Target, a four helix bundle protein from the Bacteroidota/Chlorobiota group: MKENDLLTRTFTFGVNCLKFLRSLPNDPESKLIRFQLGKSATSIGANYEESQAGSSKADFKNKVKIALREARESNFWLRILEKLEGYDSEEFKALLNESAELKNILAAIVNNTKL

Starting binder, a nanobody (VHH): EVQLVESGGGVVQPGGSLRLSCAASGFTISRYDMYWYRQAAGIERELIASILKVGVTWYVDSVKGRFTISRDNSENTMYLQMNSLRAEDTGLYYCARYRPYDDYGGFASLETRYYWGQGTLVTVSS

The site is mostly helical. One stretch of the target presents D5, R9, T12 and K19, and another runs from the acidic E90, E91, E98 and E101 to the nonpolar I105, A108 and I109. Numbering is sequential along each chain and follows no antibody scheme. All structures and outcomes here are computed predictions, untested by experiment.

## Step 1: Y35W+Y98E

Y35W+Y98E scores far below the start, which remains the working design. Both tyrosines meet target R9, Y35 in CDR1 by a hydrogen bond and Y98 in CDR3 by packing. The variant has no reliable pose. Disturbing the surroundings of R9 is a plausible cause, but neither mutation can be singled out.

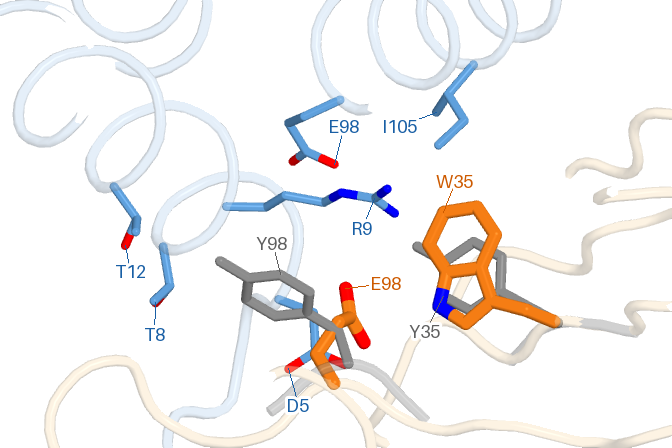
Y35W+Y98E laid onto the earlier pose, with old side chains gray, new ones orange, and target residues including R9, E98 and I105 blue. Dashes in these pictures mark polar contacts in a single prediction; the text counts only contacts that most of the models share.

## Step 2: D33R

D33R is expected to hurt. In CDR1, D33 lies against target D5 and forms a backbone hydrogen bond to it, despite their like charges. Arginine could offer attraction, yet the variant cannot be placed with confidence. Its length, or the nearby positive charge of target R9, may interfere.

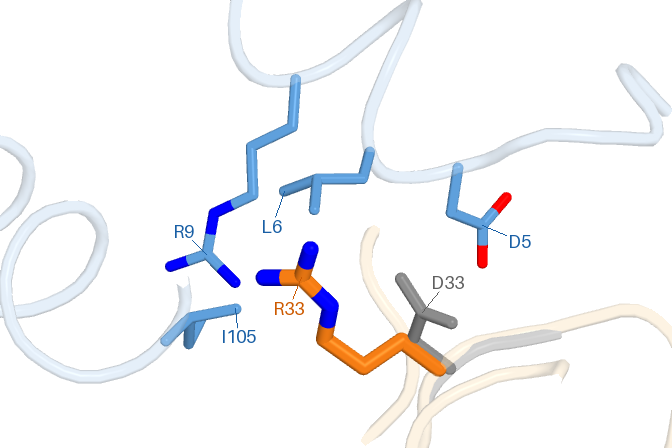
D33R laid onto the earlier pose, near target D5, L6 and R9.

## Step 3: W58L

Predicted affinity decreases with W58L. The CDR2 tryptophan rests against target N104 and A108, and with leucine the binding geometry is uncertain. A broad ring probably covers this part of the helix better than a smaller side chain.

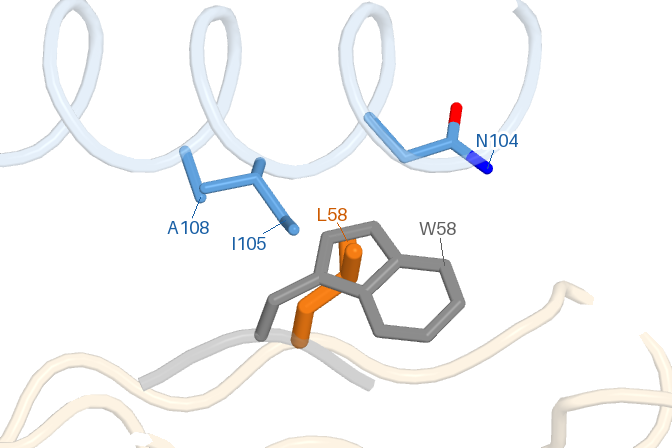
W58L beside target N104, I105 and A108.

## Step 4: W58L+G106S

W58L+G106S is inferior to the working design by the score. The tryptophan is again removed, while serine replaces a CDR3 glycine that only grazes target N16. No dependable pose emerges. Since W58L is unfavorable alone, the serine's effect is unclear.

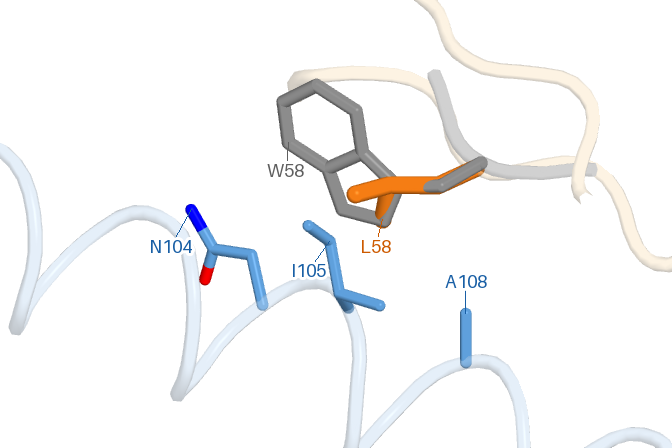
The W58L mutation of this pair, with target N104, I105 and A108.

## Step 5: D33Q+V56L

D33Q+V56L is computed to be strongly unfavorable. Glutamine removes the negative charge beside target D5, and leucine enlarges a CDR2 valine fitted against target A108, I109 and N112. Either longer side chain might fit poorly, but the variant's placement is too uncertain to tell.

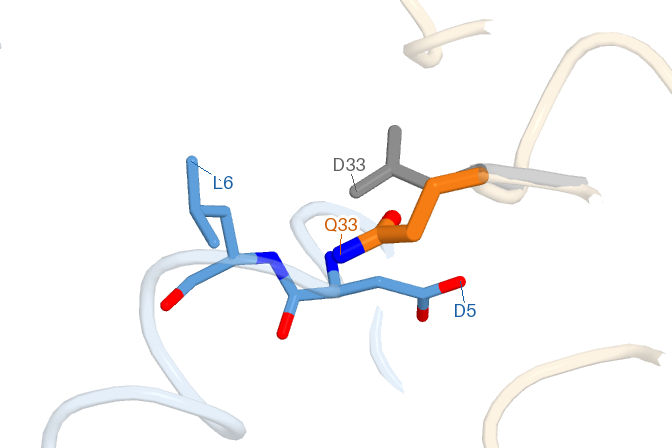
D33Q laid onto the earlier pose, beside target D5 and L6.

## Step 6: Y115F

Y115F scores below the working design. This CDR3 tyrosine has no consistent target contact, yet removing its hydroxyl leaves the complex without a reliable pose. The contacts do not explain the result.

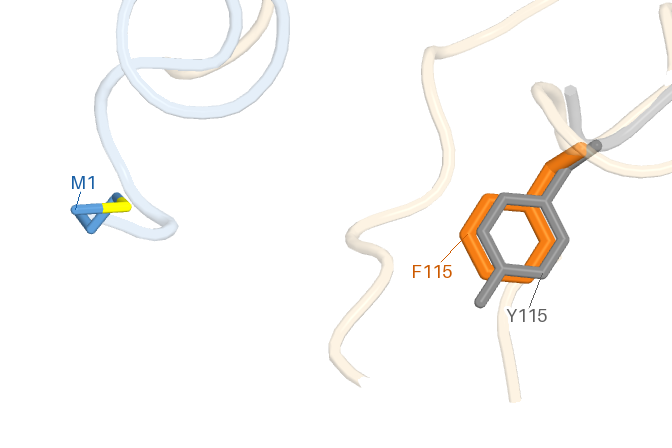
Y115F shown with target M1.

## Step 7: W58L+F107Y

W58L+F107Y lowers predicted affinity. Besides removing the tryptophan, it adds a hydroxyl to a CDR3 ring that just brushes target E91. The new contacts cannot be assigned, and W58L could account for the decline by itself.

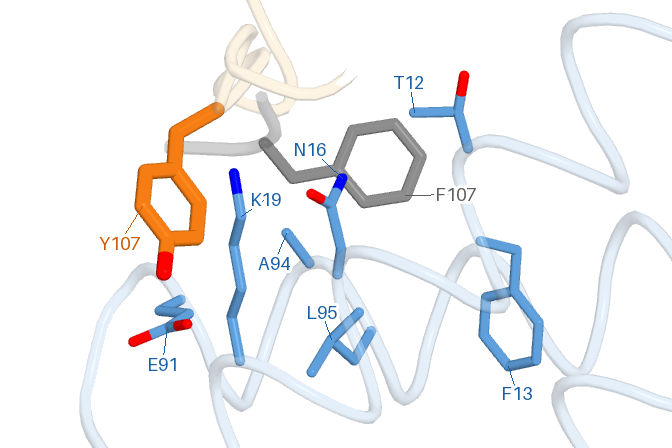
F107Y among target residues including N16, K19, E91 and A94.

## Step 8: W58F+F107Y

W58F+F107Y is also expected to hurt. Phenylalanine keeps an aromatic ring where W58 meets target N104 and A108, but the pose is again unsettled. This fits a preference for the larger tryptophan, although F107Y may share responsibility.

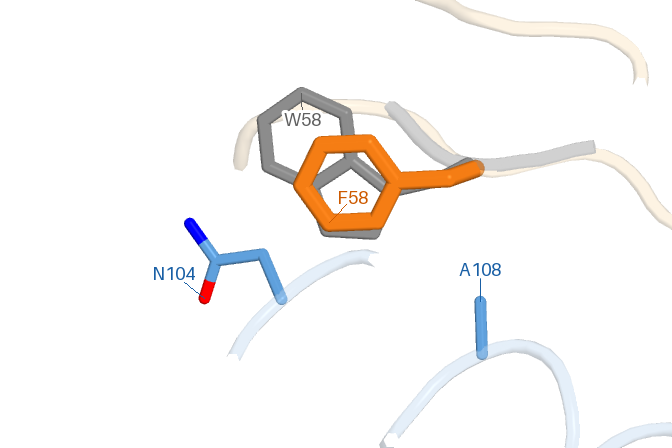
W58F next to target N104 and A108.

## Step 9: Y98T

By the score, Y98T is inferior to the working design. The tyrosine lies against target R9, whereas the threonine variant has no well-defined placement. A short, branched side chain probably cannot replace the flat surface that a ring offers arginine.

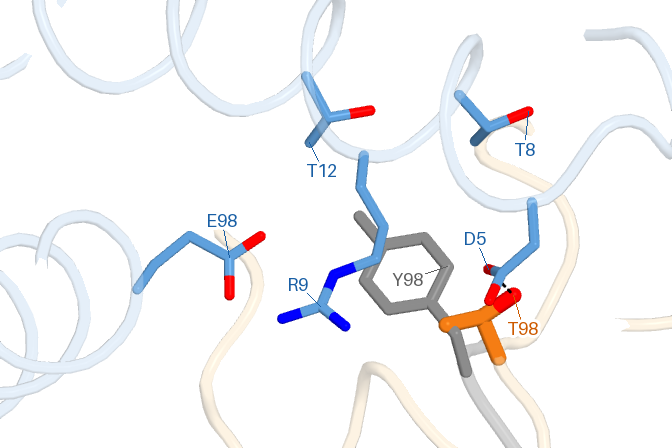
Y98T with target D5, T8, R9, T12 and E98.

## Step 10: R113K

Predicted affinity increases greatly with R113K, and this variant becomes the working design. In CDR3, R113 forms a salt bridge with target E98 and a hydrogen bond with N97. Lysine keeps both and adds a salt bridge to target E101, though it still sits near the like charge of R9. Its compact charged tip seems to fit better between the two glutamates. Elsewhere, binder Y32 shifts from target M1 and D5 to E3, and binder D33 loses its packing against D5.

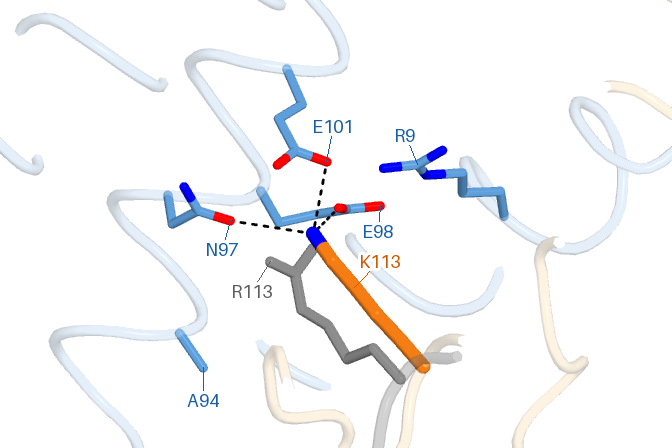
R113K among target R9, N97, E98 and E101.

## Step 11: Y98K

Y98K scores far below the new working design. The tyrosine now lies across target D5, T8 and R9, and lysine yields no trustworthy pose. Repulsion from R9 may contribute, but loss of the ring is what this variant shares with those carrying threonine or glutamate here.

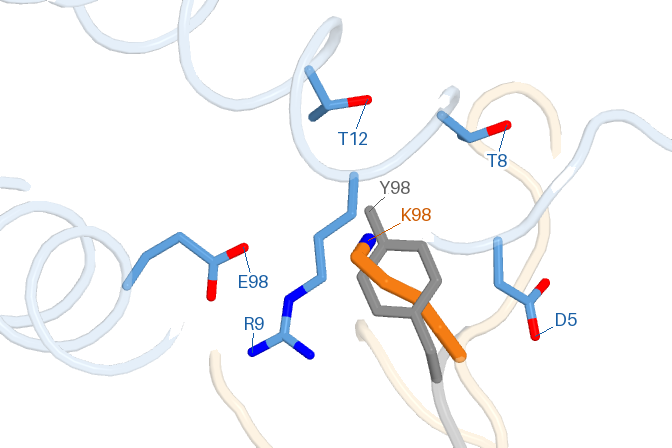
Y98K near target D5, T8 and R9.

## Step 12: L52V+A108W

L52V+A108W is expected to hurt badly. In CDR2, L52 contacts target I105 and I109, while the shorter valine has no steady partner. In CDR3, binder A108 only skims target N16 and A94, while tryptophan presses against both, plus T12, L95 and E98. Binder Y32, V56 and Y98 also lose contacts, though D33 regains packing against target D5. Lost hydrophobic contact or crowding by the tryptophan could each outweigh the added surface.

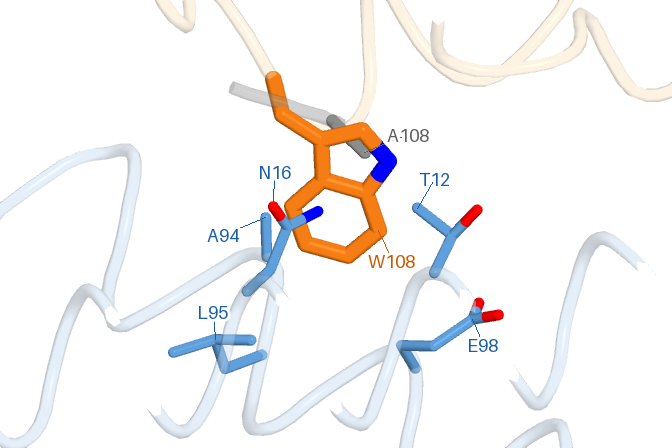
Binder A108W with target T12, N16, A94, L95 and E98.

## Step 13: P100M+F107R

Predicted affinity decreases sharply with P100M+F107R, both in CDR3. P100 lightly touches target T8, and methionine makes only glancing contact with D5 and T8. F107 now rests against target E91 and A94, but arginine finds no lasting partner despite the nearby glutamates. Losing either the ring's packing or the proline's rigidity may be responsible.

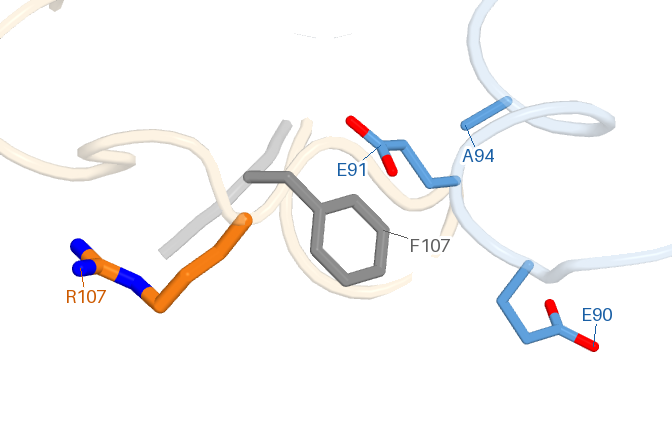
F107R beside target E90, E91 and A94.

## Step 14: D33T

D33T is computed to be highly unfavorable. Aspartate still makes its backbone hydrogen bond to target D5, and threonine leaves the pose uncertain even though it removes the like charge. Together with the arginine and glutamine variants, this suggests that aspartate has a role the contacts do not reveal, perhaps in shaping CDR1.

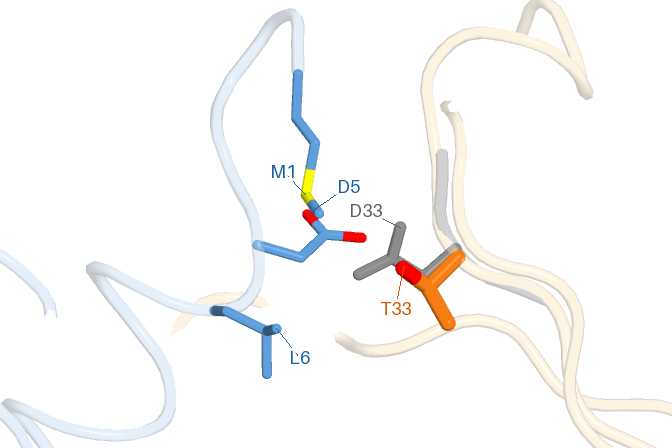
D33T laid onto the earlier pose, with target M1, D5 and L6.

## Step 15: Y101P

Y101P is superior by the score and joins R113K in the working design. The CDR3 tyrosine by now only brushes target T12, whereas proline sits against it. Binder Y104 also gains packing with target F11 and T12 and a hydrogen bond to T12, while binder D33 loses its backbone bond to D5. Proline restricts the backbone and may hold the loop in a shape that brings Y104 onto the helix.

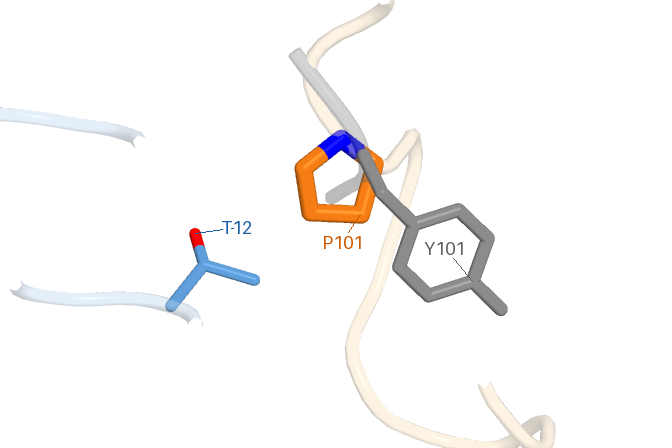
Y101P next to target T12.

## Step 16: Y32K+G105S

Y32K+G105S is expected to help, and both mutations are kept. In CDR1, lysine turns the tyrosine's faint contact with target D5 into a salt bridge. In CDR3, serine only grazes target K19, as glycine does. Binder D33 recovers its backbone bond to D5 and binder A108 settles against target N16 and L95, while binder K53 loses its hydrogen bond to the backbone of target E3. The salt bridge is an appealing explanation, but neither mutation is tested alone.

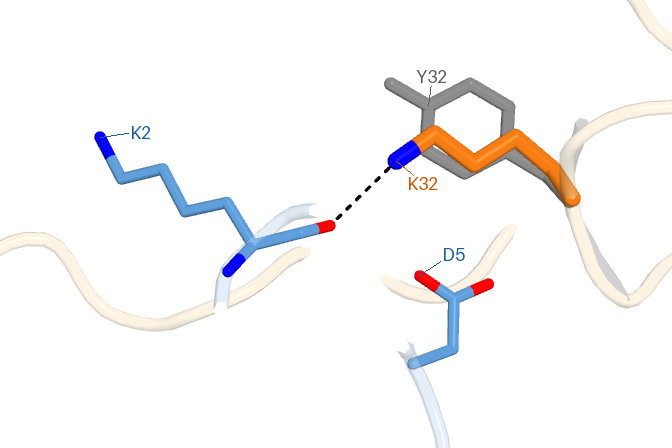
Y32K with target K2 and D5.

## The resulting design

The best design carries Y32K+Y101P+G105S+R113K. It scores far above the start, and its interface is predicted with confidence.

Final sequence: EVQLVESGGGVVQPGGSLRLSCAASGFTISRKDMYWYRQAAGIERELIASILKVGVTWYVDSVKGRFTISRDNSENTMYLQMNSLRAEDTGLYYCARYRPPDDYSGFASLETKYYWGQGTLVTVSS

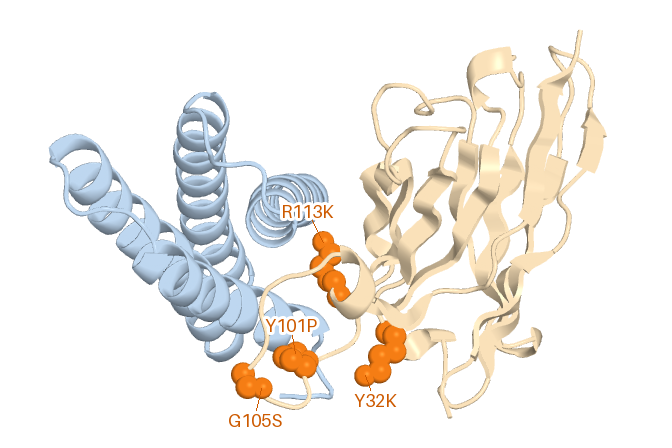
The whole final complex, with the target pale blue, the binder pale orange, and side chains that differ from the start as orange spheres.

## What this target wants

The predictions favor lysine at binder position 113, bridging target E98 and E101, the largest gain traced to one mutation. Binder tyrosines surround this charged center: Y35, Y37 and Y114 supply hydrogen bonds to target R9 or E101, and Y98 covers D5, T8 and R9. Beside target D5, the favored arrangement retains binder D33 and adds K32, tested only together with S105.

Toward target N104, I105, A108 and I109, the predictions favor the nonpolar CDR2 set of L52, V56 and W58. In CDR3 they favor proline at 101, with Y104 lying along target F11, T12 and V15, and F107 against target E91.

They argue against shrinking W58, replacing the Y98 ring with a short or charged side chain, substituting D33, or removing the Y115 hydroxyl. Neither an opposite charge placed nearby nor extra contact surface is enough by itself to raise predicted affinity.